Biochemist: The target is a GMP synthase C-terminal domain-containing protein from the DPANN group: MNERENHKKEELQKLAQEAYKILKEELERGDVDVTLAEARAIDARTVGVQGDERTYGYPIEITLYKDDKFIWSGRDELIERLSTRITNEVRGVNRVVYVIGFRK

The starting antibody Fv, numbered sequentially along each chain, is: VH: EVQLVESGGGLVQPGGSLRLSCAASGFTISTYYMHWVRQAPGKGLEWVASILHQYGDTYYADSVKGRFTISADTSKNTAYLQMNSLRAEDTAVYYCARGGRAFNSQIQYWGQGTLVTVSS VL: DIQMTQSPSSLSASVGDRVTITCRASQSIRNRLAWYQQKPGKAPKLLIYSASKLQSGVPSRFSGSRSGTDFTLTISSLQPEDFATYYCQQYLSDLATFGQGTKVEIK

Modelled complex:
Amino acid sequence: MNERENHKKEELQKLAQEAYKILKEELERGDVDVTLAEARAIDARTVGVQGDERTYGYPIEITLYKDDKFIWSGRDELIERLSTRITNEVRGVNRVVYVIGFRK
Amino acid sequence: EVQLVESGGGLVQPGGSLRLSCAASGFTISTYYMHWVRQAPGKGLEWVASILHQYGDTYYADSVKGRFTISADTSKNTAYLQMNSLRAEDTAVYYCARGGRAFNSQIQYWGQGTLVTVSS
Amino acid sequence: DIQMTQSPSSLSASVGDRVTITCRASQSIRNRLAWYQQKPGKAPKLLIYSASKLQSGVPSRFSGSRSGTDFTLTISSLQPEDFATYYCQQYLSDLATFGQGTKVEIK
């Protein structure tokens, strides 16, 4: 693995750690009952516009489960606060994406 | 199947050191809260320390802060408790336990325990 | 720091009795409370989480409830296999504390 790939991996991990701190705070604030809570920085360069290494930030992917699923309906305040806090407070993050389903 | 196996307990003099190991299988320890919980002979359960390795978080009970260090080696899927400056009151069975994935939660899985005896 | 005060320290009861064990938190812990059963020489076993939710595989005679900072474990009809020591445990945020334990003896 080359030095540039290692540096990017470390940068993405740091962004995820910062976003996770915010996620944890907001779940505690709202007394949200979950069995899994993850934050992951997405390498937008593998999905975004080719040839432009100056993308304007990375997305943070939020995964929540209560056992096998988490119901996002009725969670407008949580979604708004997480999205706002993460994009404002985590330098290098420009959007938040929420997992609402996945193939098993 | 989830399994936790503690090792490294034994007899040590006051002021001595021991390192406990918790070998985990059936899951990746870095993404879970891993706990050490101890039980002195004839006494109740006492939480000692926790680690969430993926996010770099560690937590300690006041009774062990500054003397004990929790850590993990993801390549070996093993958690550790380094115990320094041991005292007689640290004598206990030490359990390794798995809590919630990426979030502090109830403890569903426990190891068998390993005995630490601190005696002159 | 959050203190968990559990009572009684021990009790004796007959098969079929309703048994109630209480745990009081020194401050709000919301629903972040678990109950464990421990038999001699064994590791603890999870019974109840989130104050009132029954862990999979635990008999329905066990139930948990919350009133403010007071938490209750109830065994509706005590069985011989319920001889054990019971612990409450708070898991609010990142610090955890256990109650002192309640030993349940079968007459």

Structural biologist: Every structure and binding effect here is computed rather than measured.

Biochemist: What is the expected effect of VH R101T with VL S50A?

Structural biologist: VH Arg101 lies against target Leu36 and forms a salt bridge with Glu38, while VL Ser50 grazes target Asp33. The pair is expected to diminish binding. The mutant has no reliable pose, but the missing positive charge is a plausible cause.

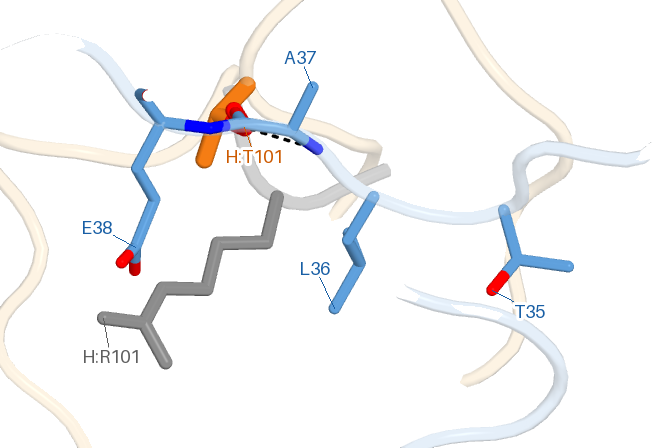
VH R101T beside target Leu36 and Glu38, with the old side chain gray, the new one orange and target residues blue. The close-ups each come from a single predicted structure, whose polar contacts are dashed; the description keeps to bonds found in a majority of the models.

Biochemist: How would VH Y55E and Y59H with VL R30P change engagement?

Structural biologist: VH Tyr55 covers target Ala16, Gln17 and Tyr20 and hydrogen-bonds to the Ala39 backbone. VH Tyr59 hydrogen-bonds to target Lys24, and VL Arg30 touches target Asp31. Predicted engagement weakens greatly. No clear pose emerges, though glutamate probably covers that helix poorly compared with a ring.

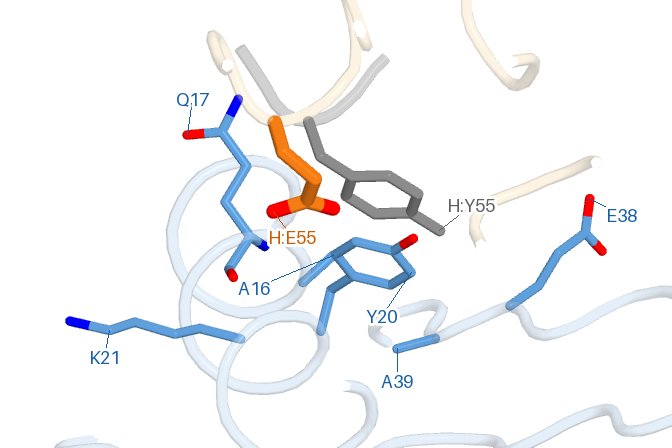
VH Y55E, overlaid on the baseline pose, near target Ala16, Gln17, Tyr20 and Ala39.

Biochemist: Do VH Q54K and R101S leave binding intact?

Structural biologist: VH Gln54 brushes target Gln13 and Gln17, and VH Arg101 pairs with target Glu38. No, predicted binding is badly impaired. The new contacts are uncertain, but serine cannot make that salt bridge, which may contribute.

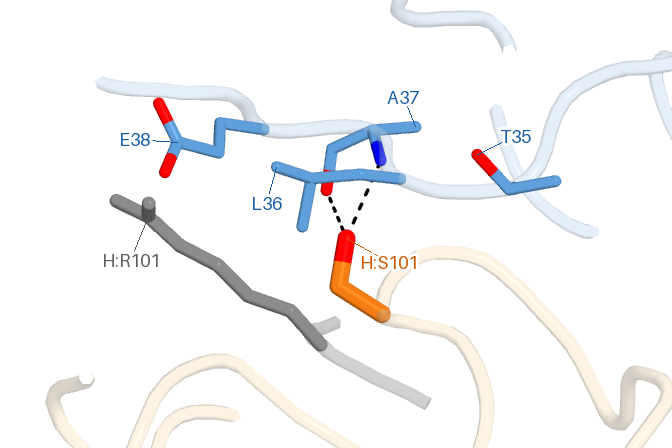
VH R101S beside target Leu36 and Glu38.

Biochemist: What should I expect from VH R101W with VL K53W and D94K?

Structural biologist: Each old residue makes a salt bridge, to target Glu38, Asp33 and Lys24 respectively. Binding is expected to fall sharply. Without a dependable pose, I can only infer that losing these charge pairs together is costly.

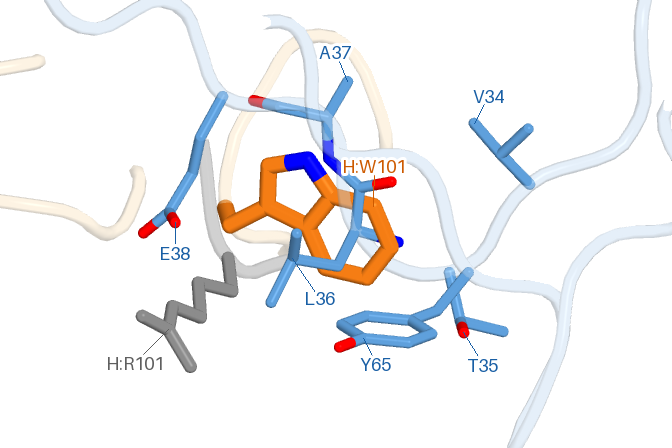
VH R101W, overlaid on the baseline pose, near target Leu36, Glu38 and Tyr65.

Biochemist: How would VH H53P, R101N and F103I affect engagement?

Structural biologist: VH His53 has no steady contact, VH Arg101 holds target Leu36 and Glu38, and VH Phe103 nestles against target Leu27, Val34 and Ala37. Modelled engagement is far weaker. Placement is unresolved, but CDR-H3 may suffer from losing both charge and aromatic surface.

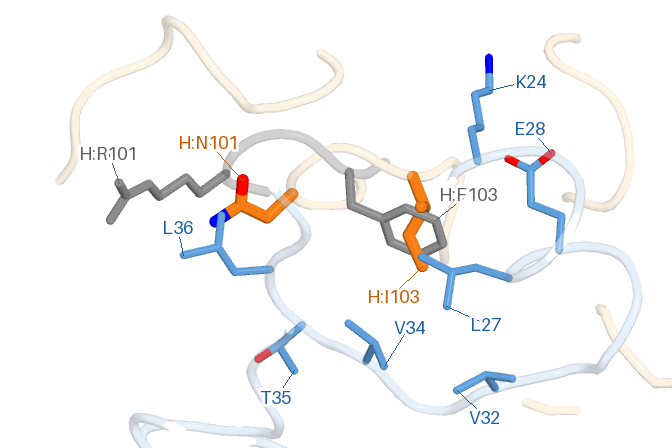
VH F103I and R101N near target Leu27, Val34 and Leu36.

Biochemist: Does binding stay intact with VH L52E and Y55V plus VL K53A?

Structural biologist: VH Leu52 and Tyr55 both rest on target Tyr20, and VL Lys53 pairs with target Asp33. No, predicted binding suffers heavily. The mutant cannot be placed confidently; a carboxylate and a short valine probably make poor partners for the target's ring.

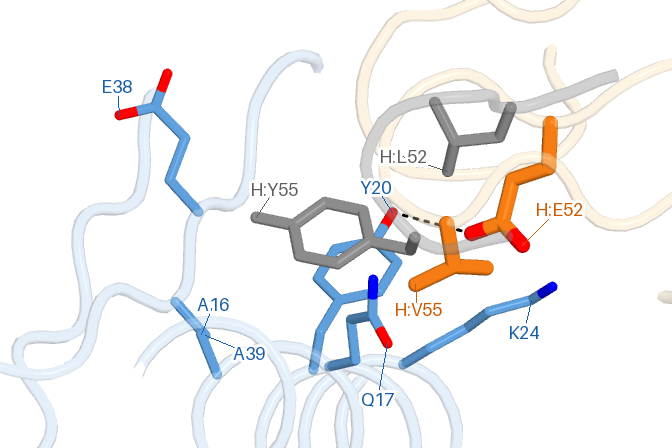
VH Y55V and L52E near target Ala16, Gln17 and Tyr20.

Biochemist: What is expected of VH Y33I with VL R32L?

Structural biologist: VH Tyr33 skims target Tyr20 and Lys24, and VL Arg32 hydrogen-bonds to the backbone of target Val32. The edits are expected to diminish binding. The pose is uncertain, though leucine's lack of a side-chain donor could matter.

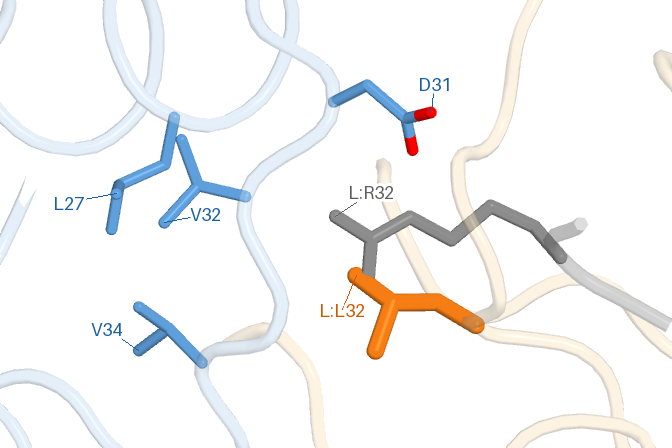
VL R32L near target Leu27, Asp31 and Val32.

Biochemist: How would VH Y33R with VL R30S change engagement?

Structural biologist: VH Tyr33 makes only those glancing contacts, and VL Arg30 leans on target Asp31. Predicted engagement strengthens, so this mutant becomes the baseline. VL Ser30 hydrogen-bonds to target Asp31. VH Ala102 trades target Tyr20 and Glu38 for Val34 and Thr35, and VH Phe103 trades target Val34 for Lys24. The new bond or the repacking may help. VH Arg33 sits near the like charge of target Lys24, which explains no gain.

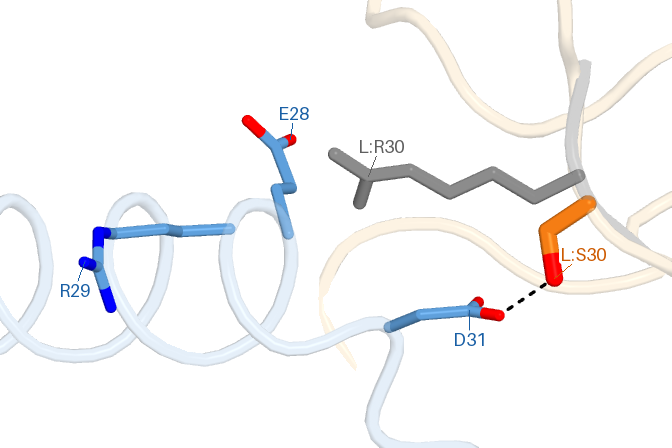
VL R30S near target Glu28, Arg29 and Asp31.

Biochemist: On that baseline, do VH Y55K and D57F leave binding intact?

Structural biologist: VH Tyr55 spans the target helix and the Ala39 backbone, while VH Asp57 touches target Tyr20 and pairs with Lys24. No, computed binding is severely impaired. No trustworthy pose results, and either edit could be responsible.

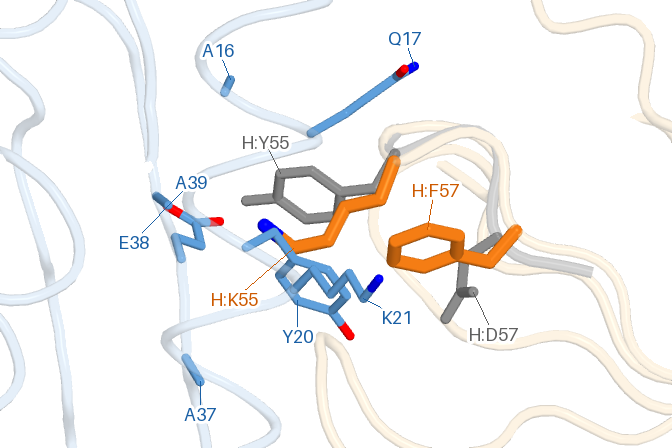
VH Y55K and D57F, overlaid on the baseline pose, near target Gln17, Tyr20 and Lys21.

Biochemist: What effect should VH Y55R and R101F with VL K53L have?

Structural biologist: VH Tyr55 lies on target Tyr20, VH Arg101 pairs with target Glu38, and VL Lys53 sits near target Lys66. Binding is expected to drop steeply. With the geometry unresolved, I suspect the lost VH contacts outweigh any relief of repulsion between the lysines.

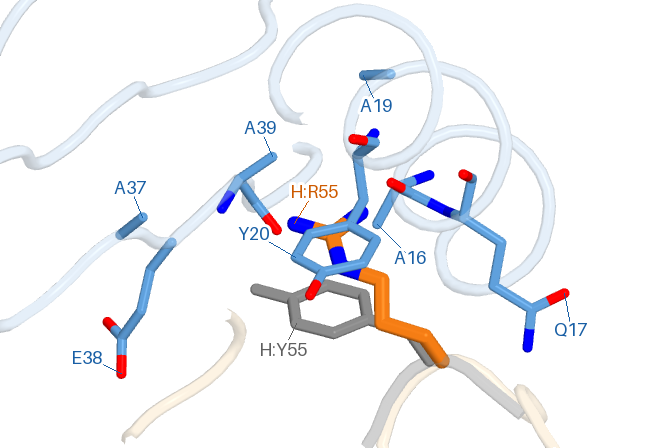
VH Y55R, overlaid on the baseline pose, near target Gln17, Tyr20 and Ala39.

Biochemist: How would VH R33G and N104F alter engagement?

Structural biologist: VH Arg33 neighbours target Lys24, and VH Asn104 just reaches target Lys24 and Glu28. Predicted engagement is much weaker. There is no convincing pose, and those sparse contacts do not explain the loss.

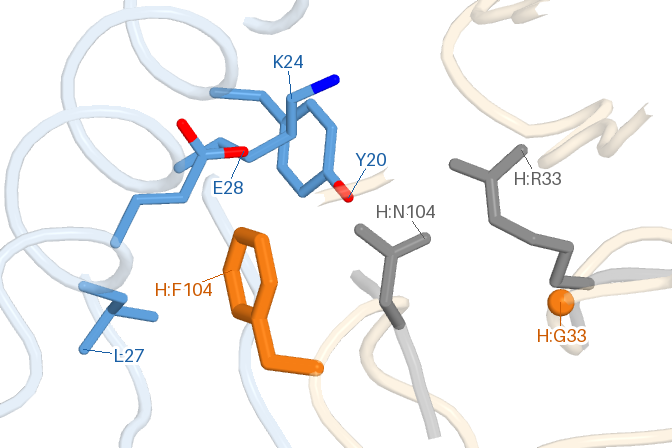
VH N104F and R33G near target Tyr20, Lys24 and Glu28.

Biochemist: Do VH F103Y and Q106G leave binding intact?

Structural biologist: VH Phe103 lies along target Tyr20, Lys24, Leu27 and Glu28; VH Gln106 makes no lasting contact. Yes, predicted binding is essentially untouched, and the baseline stays. VH Tyr103 meets target Lys24, Leu27, Val34 and Ala37, perhaps an even exchange of packing, while VH Gly106 finds no steady partner.

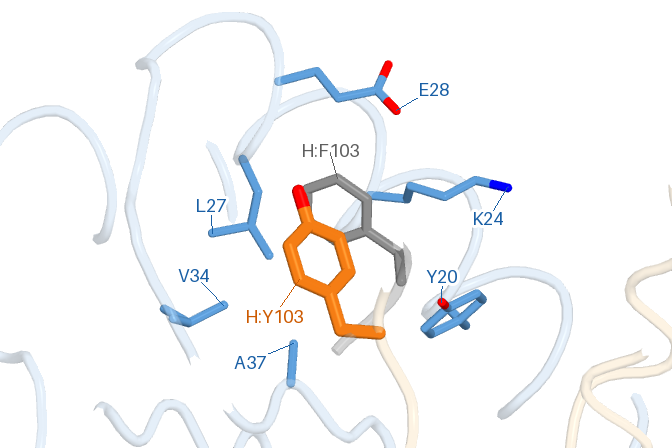
VH F103Y among target Lys24, Leu27, Val34 and Ala37.

Biochemist: What is the expected effect of VH A102M and F103P?

Structural biologist: VH Ala102 touches target Val34, Thr35 and Leu36, and VH Phe103 lines the helix. They are expected to enhance binding, and both join the baseline. VH Met102 keeps alanine's partners, and VH Pro103 sits against target Tyr20, Lys24 and Leu27. Hydrogen bonds appear from VH Gln54 to target Gln13 and from VL Ser30 and Asn31 to target Asp31, while those from VL Arg32 and Ser50 to target Val32 and Asp33 disappear. Methionine may bury more surface while proline stiffens the loop, but their contributions cannot be separated.

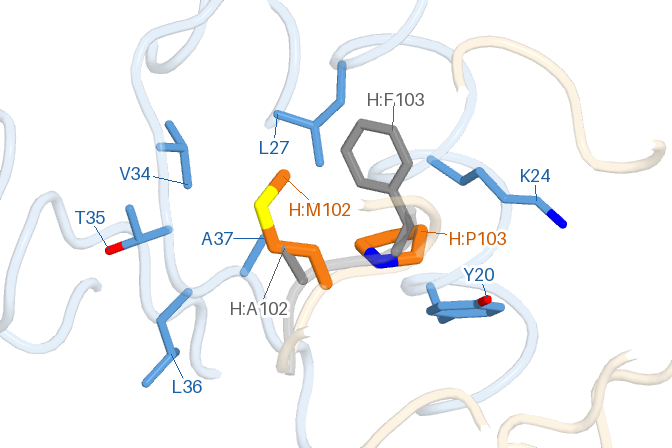
VH A102M and F103P near target Tyr20, Leu27, Val34 and Thr35.

Biochemist: Is binding preserved with VH Y55F and D57S?

Structural biologist: VH Tyr55 hydrogen-bonds to the target's Ala39 backbone, and VH Asp57 bonds with target Tyr20 and Lys24. No, predicted binding is greatly impaired. The pose is unclear, but a ring at VH 55 seems insufficient once both the hydroxyl and the neighbouring carboxylate are gone.

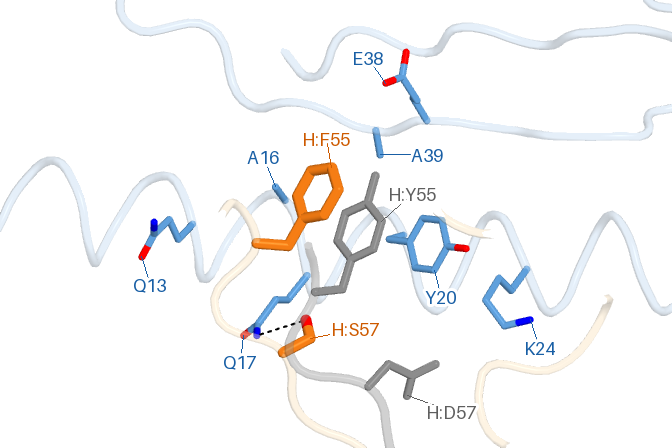
VH Y55F and D57S near target Tyr20, Lys24 and Ala39.

Biochemist: How would VH I29V and D57F with VL R32H change engagement?

Structural biologist: VH Ile29 has no stable contact, VH Asp57 holds target Tyr20 and Lys24, and VL Arg32 now hydrogen-bonds to the backbone of target Leu27 and Gly30. Modelled engagement strengthens, making this the baseline. VH Phe57 spreads over target Gln17, Tyr20 and Lys21, VL His32 grazes target Asp31, and VH Val29 stays uninvolved. VH Asn104 gains a hydrogen bond to target Glu28, and the VL Leu92 backbone replaces VH Tyr59 in bonding to target Lys24. Broader packing may repay the lost salt bridge. This also points to Y55K as the likelier problem in the earlier VH D57F mutant, although the backgrounds differ.

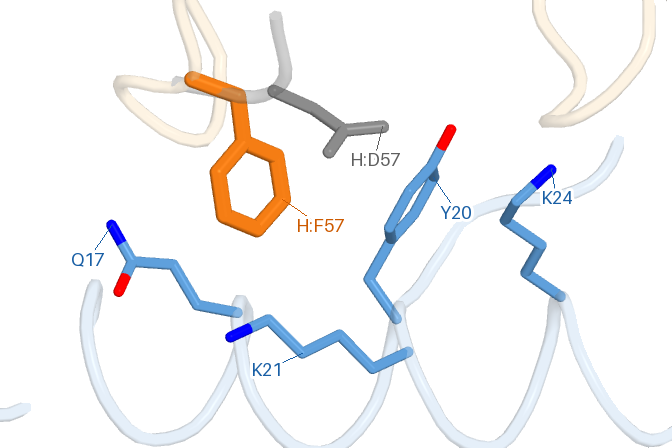
VH D57F beside target Gln17, Tyr20, Lys21 and Lys24.

Biochemist: What should I expect from VH R101S and P103L with VL L92G?

Structural biologist: VH Arg101 engages target Leu36, Ala37 and Glu38, VH Pro103 meets target Tyr20, Lys24 and Leu27, and VL Leu92 contacts target Lys24 and Glu28. Binding is expected to diminish greatly. No reliable pose is found; lost charge pairing and looser loops are possible reasons.

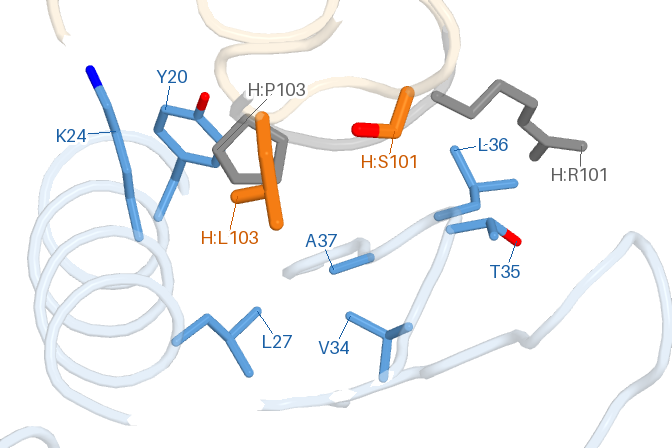
VH P103L and R101S near target Tyr20, Leu27 and Leu36.

Biochemist: Which design comes out best overall?

Structural biologist: The current baseline, carrying VH I29V, Y33R, D57F, A102M and F103P with VL R30S and R32H. Its interface is confidently modelled, and it is predicted to bind far better than the start: VH: EVQLVESGGGLVQPGGSLRLSCAASGFTVSTYRMHWVRQAPGKGLEWVASILHQYGFTYYADSVKGRFTISADTSKNTAYLQMNSLRAEDTAVYYCARGGRMPNSQIQYWGQGTLVTVSS VL: DIQMTQSPSSLSASVGDRVTITCRASQSISNHLAWYQQKPGKAPKLLIYSASKLQSGVPSRFSGSRSGTDFTLTISSLQPEDFATYYCQQYLSDLATFGQGTKVEIK

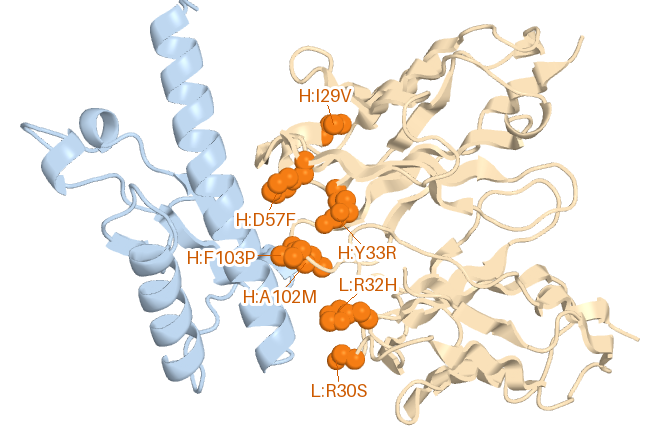
The final complex, with the target pale blue, the binder pale orange and side chains that differ from the start as orange spheres.

Biochemist: So what does this target want from a binder?

Structural biologist: The predictions favor aromatic and aliphatic cover around target Tyr20, supplied by VH Leu52, Tyr55, Phe57 and Pro103, with VH Arg33 adding a hydrogen bond. Tyrosine seems to suit VH 55 because it both covers the helix and reaches the target's Ala39 backbone. Along the strand, they favor arginine at VH 101, pairing with target Glu38, and a hydrophobic methionine at VH 102 against target Val34, Thr35 and Ala37. Small polar side chains, VH Asn104 and VL Ser30, suit target Glu28 and Asp31.

They argue most against replacing VH Tyr55 or Arg101. Every mutant that does so has weaker predicted binding, although each also carries other edits.